Biochemist: The target is a DUF1326 domain-containing protein from Pseudomonadota, possibly just one domain of it.

Its sequence is: MAEKHNWQLNGTYFETCNCETACPCVWFNPPSEGDCKLFIAWHIDTGHFNDIPLEDLNVGLACFSPGHMKDGNWQVALYLDERANQAQQEALTTIYGGKVGGHLAVLMSFVGEVLGVKTVPMEYKEEGKKRSLVIPHIAAAEIEAIEGTSGREATITNPPLCVVPSHPAVVARSKKYTYQDFTFNWEISDRNGYFSPFTYQP

The starting binder is a 117-residue nanobody: QWQLVESGGGLVQAGGSLRLSCTASGFSVENYNSGWYRQTAGNEREWVAFINIGGGTNYADSVKGRFTISRDNAKNTVYLQMNSLKPEDTAVYYCAAVPLDRFSFSWGQGTPVTVSS

Predicted starting complex, target first:
């Protein structure tokens, strides 16, 4: 790789897609609709890339998989928080482009085409069982944890296809999930969501 | 025991071509994303190309249009065809496999490539 970098990200991860809850793909079962229309949101609570602080920034990823997510050939678009300065944007692009190892390098090995990288306004909210990210005119993703037995959250731990490494994922369902950019225009609700803490490093 | 063994490296003049091979044992390449990285002395490994399970490919900007990654499942082998080679392509080339269940790379031993002016 290039010069060794010292980096770490910690925060809150959530995703939503067009599969039924809880997503059959994480068990290597066929996707509910044959494809996957996925949006991932990261809110960075703490983090850095070398001396560049990255806390409180958001990152979004839209992903279309023509078949099962495990098979790859994904089309992706990366969205960076407009509050990031130039150095922070370069650091996030390097990390989320999979150029410095870690989990994001694994995710990027599934990509067939990067549609674009955009710097955009983002509004992240976390309220109890709810997680949401809004990118005006592009995306709105809002999920809420489903209620498990006795009102407790339902979780998935260590599924065959990883959701977030080293953390159980809370099973959720979308209240609203819309995405329109590039050639995509989809509107989805009452479908799969997951949220979890995340920790990424090299 | 999982193994990746690279071959096909060597000395080539600028403008020439070289084909690297990476043969896997202990697992089937058709079930994992595979790729090539390269490394020059004193630097971290640089990503070159990936081929994913479904056959999708992507390349670093520095090699796009010149290098082609491919896979032969019957031979359990991943290839890197390198055309229009430049002195900047001089490096040790490493094959990588990306197991879904470990979220880490498995590496080969590397094969050196030298491109002379």
């Amino acid at each position: 790789m290039a010069e060794k970098h010292n980096w770490q990200l910690n925060g809150t991860y959530f995703e939503t897609c067009n599969c039924e809850t809880a997503c059959p793909c994480v068990w290597f079962n066929p996707p509910s609709e044959g494809d996957c229309k996925l949006f991932i949101a990261w809110h960075i609570d703490t983090g850095h890339f070398n001396d560049i602080p990255l806390e409180d920034l958001n990152v979004g990823l839209a992903c279309f998989s023509p078949g099962h997510m495990k098979d790859g050939n994904w089309q992706v678009a990366l969205y960076l928080d407009e509050r990031a300065n130039q150095a922070q944007q370069e650091a996030l692009t390097t990390i989320y482009g999979g150029k410095v190892g870690g989990h994001l390098a694994v995710l990027m090995s599934f990509v067939g085409e990067v549609l674009g990288v955009k710097t955009v306004p983002m509004e992240y909210k976390e309220e109890g069982k709810k997680r949401s990210l809004v990118i005006p005119h592009i995306a709105a993703a809002e999920i809420e944890a489903i209620e498990g037995t006795s009102g407790r959250e339902a979780t998935i731990t260590n599924p065959p296809l990883c959701v977030v490494p080293s953390h159980p994922a809370v099973v959720a369902r979308s209240k609203k999930y819309t995405y329109q950019d590039f050639t995509f225009n989809w509107e989805i609700s009452d479908r799969n969501g997951y949220f979890s803490p995340f920790t990424y490093q090299p | 025991q999982w193994q990746l063994v690279e071959s096909g490296g060597g000395l080539v003049q600028a403008g020439g071509s070289l084909r690297l091979s990476c043969t896997a044992s202990g697992f089937s390449v058709e079930n994992y994303n595979s790729g090539w990285y390269r490394q020059t002395a004193g630097n971290e490994r640089e990503w070159v190309a990936f081929i994913n399970i479904g056959g999708g490919t992507n390349y670093a900007d520095s090699v796009k249009g010149r290098f082609t990654i491919s896979r032969d499942n019957a031979k359990n082998t991943v290839y890197l065809q390198m055309n229009s080679l430049k002195p900047e392509d001089t490096a040790v080339y490493y094959c990588a496999a990306v197991p879904l269940d470990r979220f880490s790379f498995s590496w080969g031993q590397g094969t050196p490539v030298t491109v002379s002016s």

Where does it sit?

Structural biologist: Along the target helix spanning His103 to Phe110, the following loop, and a neighbouring stretch around Asp71. Numbering is sequential along each chain. All structures and outcomes here are computed predictions, plausible but untested by experiment.

Biochemist: Consider F50Y+G54N in the binder. Does it raise, lower, or preserve binding?

Structural biologist: It lowers predicted binding, so the start remains the reference, our best design so far. There, binder Phe50 rests on target Ser109, and binder Gly54 shares a backbone hydrogen bond with target Asp71. The candidate cannot be placed reliably, and either replacement could be responsible.

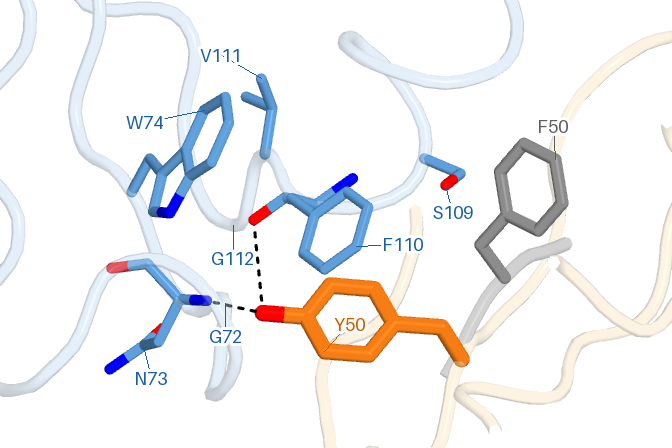
F50Y, with the old side chain gray, the new orange, and target residues including Ser109 and Val111 blue. Dashes in these pictures mark polar contacts in a single prediction; only those that persist from model to model count as bonds in the text.

Biochemist: Does F103W represent an improvement?

Structural biologist: Yes, a large predicted improvement, making it the reference. Binder Phe103 touches target His103, Val106 and Cys162. Tryptophan keeps these, reaches Leu107, Phe110 and Leu161, and hydrogen-bonds to His103. Its larger ring probably fills this mostly hydrophobic patch better.

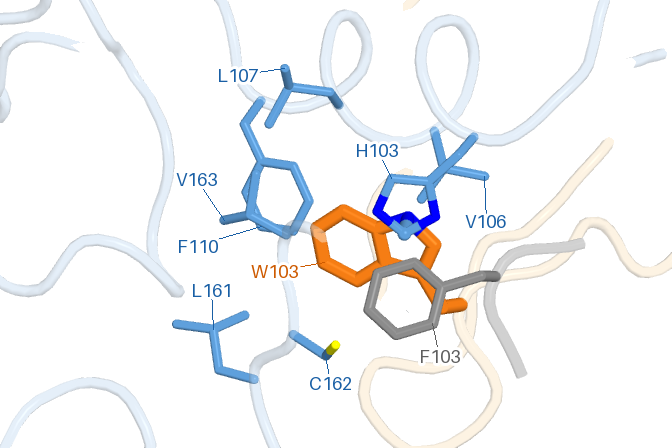
F103W with target His103, Val106, Phe110 and Leu161.

Biochemist: Does F50Y+W103N improve complementarity?

Structural biologist: No, modelled binding worsens sharply, with no dependable pose. Small, polar asparagine is unlikely to reproduce tryptophan's packing, though the added hydroxyl at binder position 50 may also cost something.

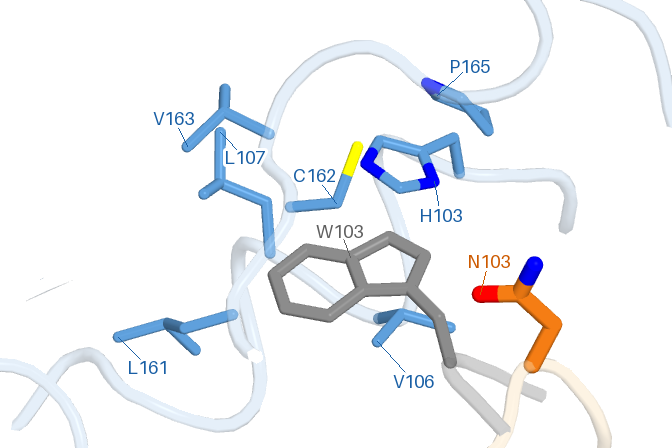
W103N laid onto the reference pose, near target His103, Val106 and Leu161.

Biochemist: In which direction does N52S push binding?

Structural biologist: Steeply downward in the prediction. Binder Asn52 lies against target Gly72 and Phe110 and hydrogen-bonds to the backbone of Asn73 and Phe110. Serine is probably too short to bridge both segments, although its placement is uncertain.

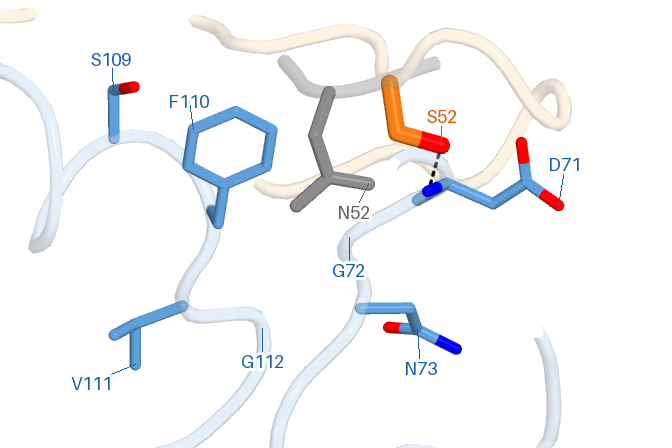
N52S with target Gly72, Asn73 and Phe110.

Biochemist: Could G54R+W103I give a tighter hold?

Structural biologist: No, a much looser hold is expected, and no clear pose emerges. Isoleucine lacks tryptophan's broad ring, while arginine may disturb the backbone bond to target Asp71. Their effects cannot be separated.

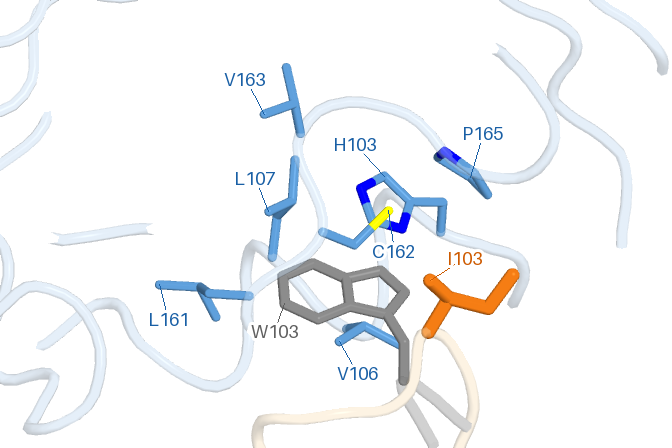
W103I with target His103, Val106 and Cys162.

Biochemist: Consider E30K+N58L. Does binding rise, fall, or hold?

Structural biologist: It is predicted to rise, and both replacements enter the reference. Binder Asn58 only grazes target Val111 and Val114, whereas leucine settles against Val111. Binder position 30 makes no lasting contact either way. Hydrophobic packing is a plausible explanation, but neither replacement is tested alone.

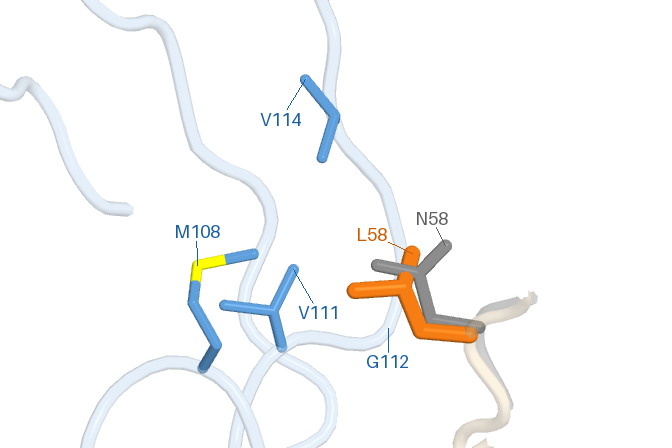
N58L with target Val111 and Val114.

Biochemist: Is N33Y an improvement?

Structural biologist: No, a large predicted regression. Binder Asn33 touches target Ser109 and Phe110, hydrogen-bonding to the serine's side chain and backbone. Tyrosine loses those bonds and meets Val106 and Phe110 in a different binding pose, suggesting that its ring does not fit the original one.

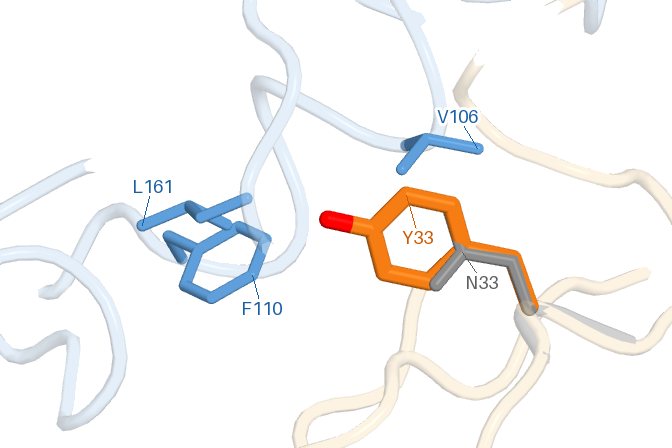
N33Y with the old binder laid onto the new pose, near target Val106, Phe110 and Leu161.

Biochemist: Does F50N+N52D make the surfaces fit better?

Structural biologist: No, computed binding is far worse, and the arrangement is unresolved. The binder gives up a ring that contacts target Met108 and Ser109. Aspartate also lacks the amide donor of binder Asn52, whose backbone partners now include target Val111. Either loss could matter.

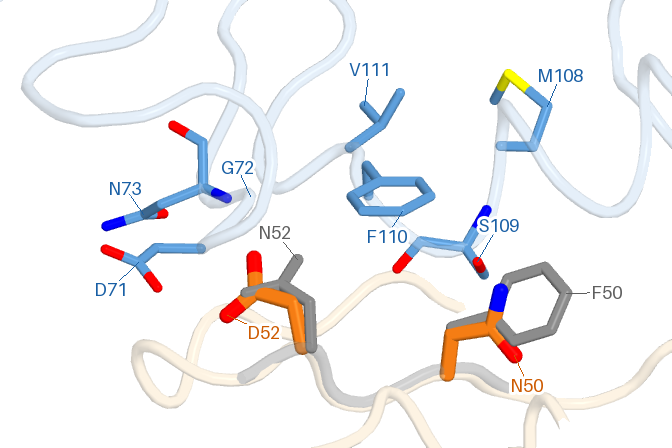
F50N+N52D laid onto the reference pose, near target Asn73, Ser109 and Phe110.

Biochemist: Which way does F50H+S104T move binding?

Structural biologist: Upward in the model, and this candidate becomes the reference. Histidine keeps the contact with target Ser109, drops Met108, and gains a hydrogen bond to the Val111 backbone, which phenylalanine's ring cannot make. Binder position 104 just brushes target Val106 before and after. The new bond may explain the gain, though threonine could contribute.

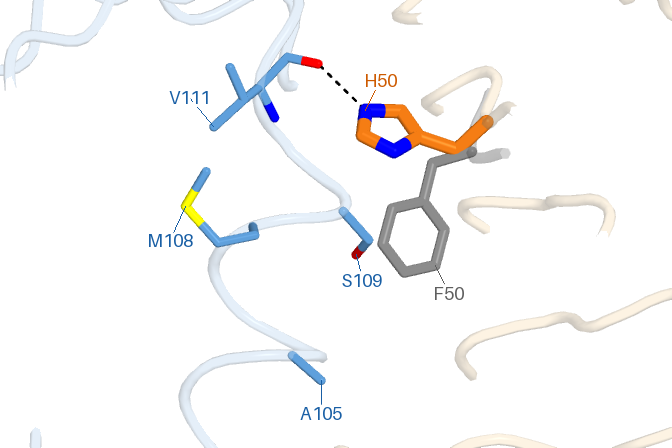
F50H with target Met108, Ser109 and Val111.

Biochemist: Could N52R+I53R tighten the grip?

Structural biologist: No, the predicted grip is much looser, without a trustworthy pose. Binder Asn52 bonds to the target backbone, and binder Ile53 leans on target Asp71. Two long arginines may crowd this spot despite the nearby negative charge.

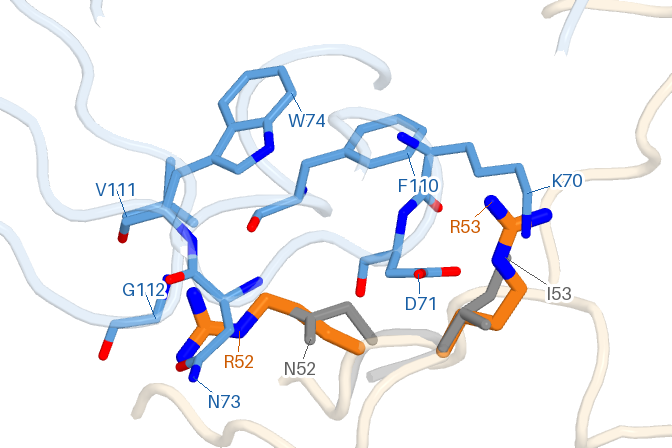
N52R+I53R laid onto the reference pose, near target Asp71, Asn73 and Phe110.

Biochemist: Take G56N. Does it raise, lower, or preserve binding?

Structural biologist: It greatly lowers predicted binding and leaves the pose uncertain. Binder Gly56 hardly meets target Asn73, so contacts don't explain this. The loop may need glycine's backbone freedom.

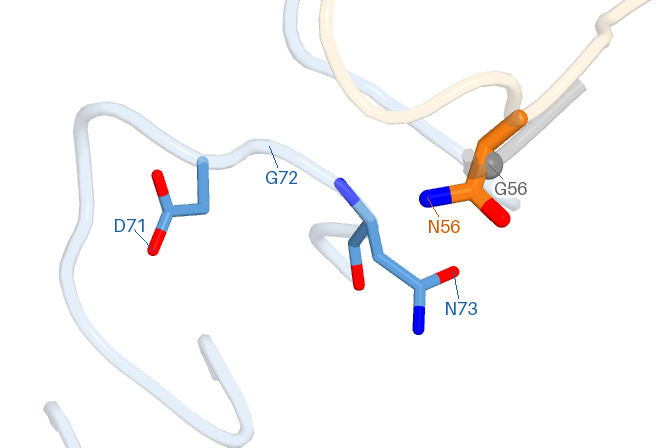
G56N with target Asp71, Gly72 and Asn73.

Biochemist: Does H50F+N52Y improve on the reference?

Structural biologist: No, it is a severe regression in the model, with no settled placement. Binder His50 and Asn52 both hydrogen-bond to the target backbone, and these replacements probably cannot maintain that network.

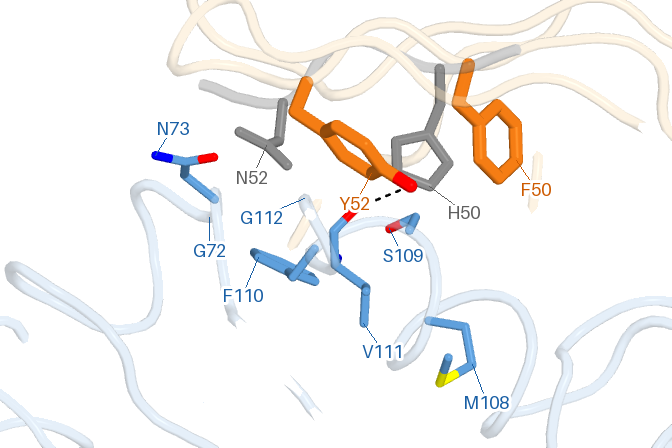
H50F+N52Y with target Asn73, Phe110 and Val111.

Biochemist: Does G56N+W103Y improve complementarity?

Structural biologist: No, expected binding worsens greatly, and the pose is unreliable. Tyrosine may cover less of the hydrophobic patch than tryptophan, but G56N is already damaging alone, so this says little about tyrosine.

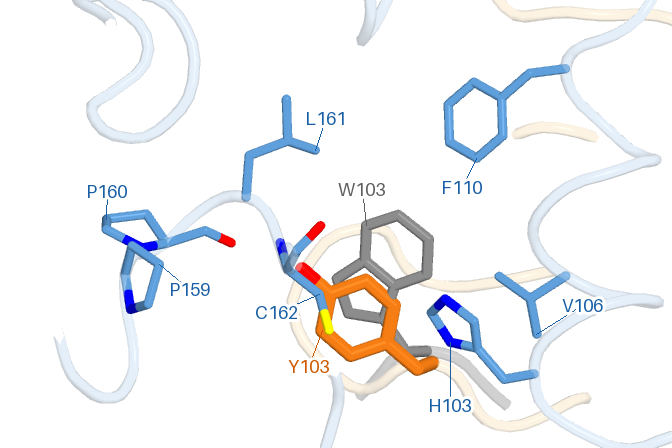
W103Y laid onto the reference pose, near target Val106, Phe110 and Leu161.

Biochemist: In which direction does G54P push binding?

Structural biologist: Far downward, by prediction, with no convincing pose. Proline restricts the backbone and lacks an amide hydrogen, and either feature could break the bond between binder Gly54 and target Asp71.

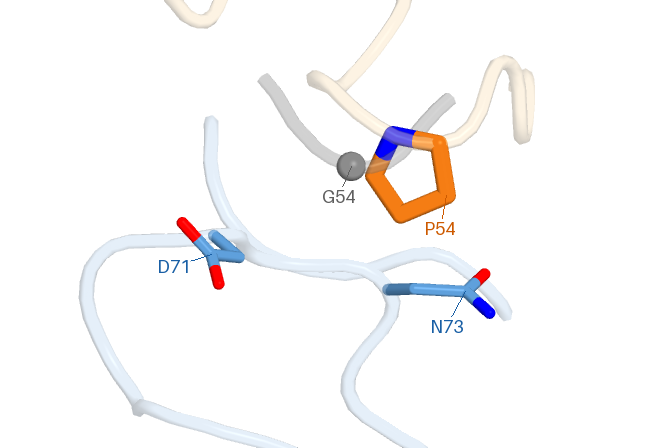
G54P with target Asp71 and Asn73.

Biochemist: Could N33T+L58T give a firmer hold?

Structural biologist: No, the computed hold is far weaker, and the geometry is in doubt. Threonine may be too short to match either binder Asn33's bond to target Ser109 or binder Leu58's packing against target Val111.

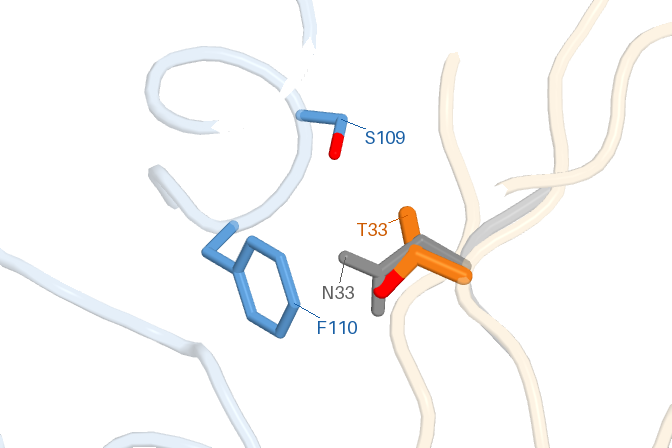
N33T with target Ser109 and Phe110.

Biochemist: Consider I53L. Is binding raised, lowered, or preserved?

Structural biologist: Lowered, in the prediction. Both side chains touch target Asp71, and the leucine residue even adds a backbone hydrogen bond to it. The contacts don't account for the decline.

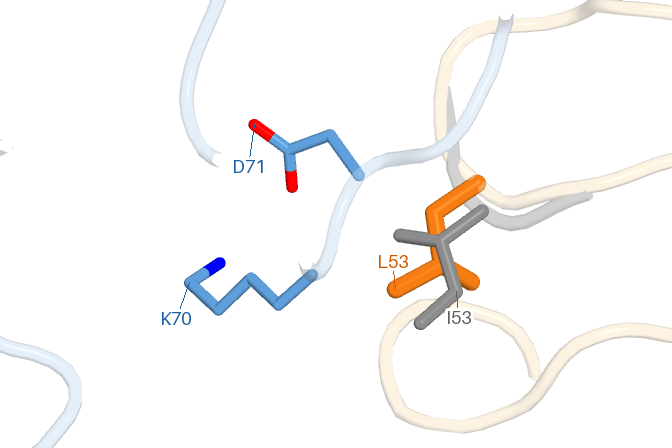
I53L with target Lys70 and Asp71.

Biochemist: Does N52F represent an improvement?

Structural biologist: No, a major predicted regression, with no reliable placement. Phenylalanine's side chain cannot make asparagine's hydrogen bonds to target Asn73, Phe110 and Val111, and it may be too bulky.

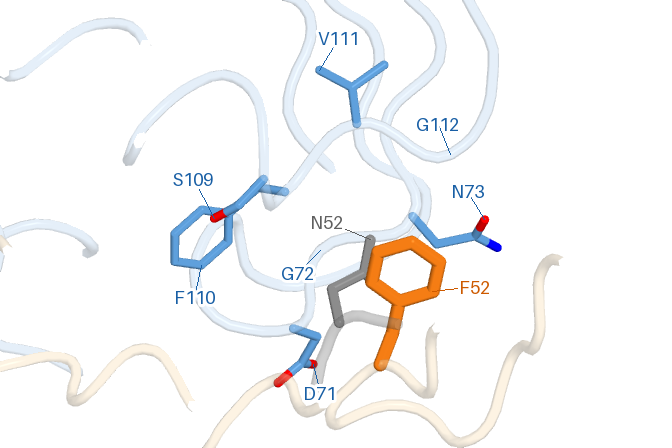
N52F with target Asn73, Phe110 and Val111.

Biochemist: Does H50F+L58N improve the fit?

Structural biologist: No, modelled binding is much worse. Binder Phe50 regains target Met108 but lacks the bond to Val111, while binder Asn58 only skims Val111, Gly112 and Val114. Elsewhere, binder Glu44 loses its bond to the target His5 backbone. Since binder Lys30 and Thr104 remain, this supports His50 and Leu58 as a pair, without separating them.

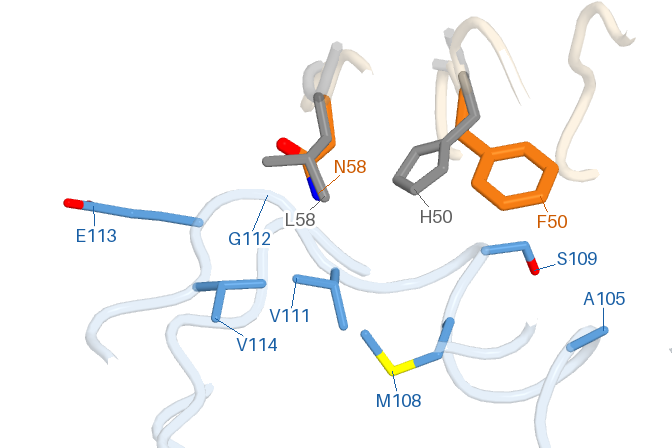
H50F+L58N with target Met108, Ser109, Val111 and Val114.

Biochemist: Which candidate is best overall?

Structural biologist: The one carrying E30K+F50H+N58L+F103W+S104T. It is predicted to bind far better than the start, with a confidently modelled interface.

Its sequence is: QWQLVESGGGLVQAGGSLRLSCTASGFSVKNYNSGWYRQTAGNEREWVAHINIGGGTLYADSVKGRFTISRDNAKNTVYLQMNSLKPEDTAVYYCAAVPLDRWTFSWGQGTPVTVSS

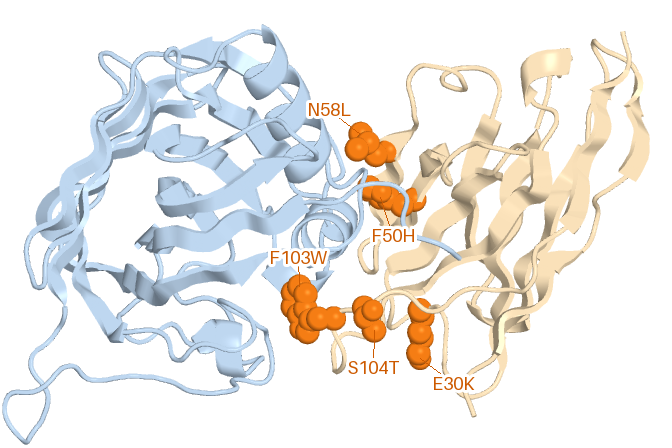
The whole final complex, with the target pale blue, the binder pale orange, and side chains that differ from the start as orange spheres.

Biochemist: So what does this target want from a binder?

Structural biologist: The predictions favor hydrophobic packing alongside precise hydrogen bonds to the target backbone. For packing, they favor a large aromatic, tryptophan, at binder position 103, against target His103, Val106, Phe110, Leu161 and Cys162. Its hydrogen bond is absent from the final model, so coverage probably matters more. Binder Leu58 covers target Val111. Binder Leu100, Phe105 and Glu44 also make contacts, but are never varied.

For hydrogen bonds, they favor compact, neutral polar side chains: binder Asn33 for target Ser109, binder His50 for target Val111, and binder Asn52 for target Asn73, Phe110 and Val111. The adjoining binder loop fares best with Ile53, Gly54 and Gly56.

They disfavor shortening or enlarging binder Asn52, putting a bulky ring at position 33, and replacing those glycines. Smaller residues at 103 also fare poorly, although only phenylalanine is compared with tryptophan in isolation.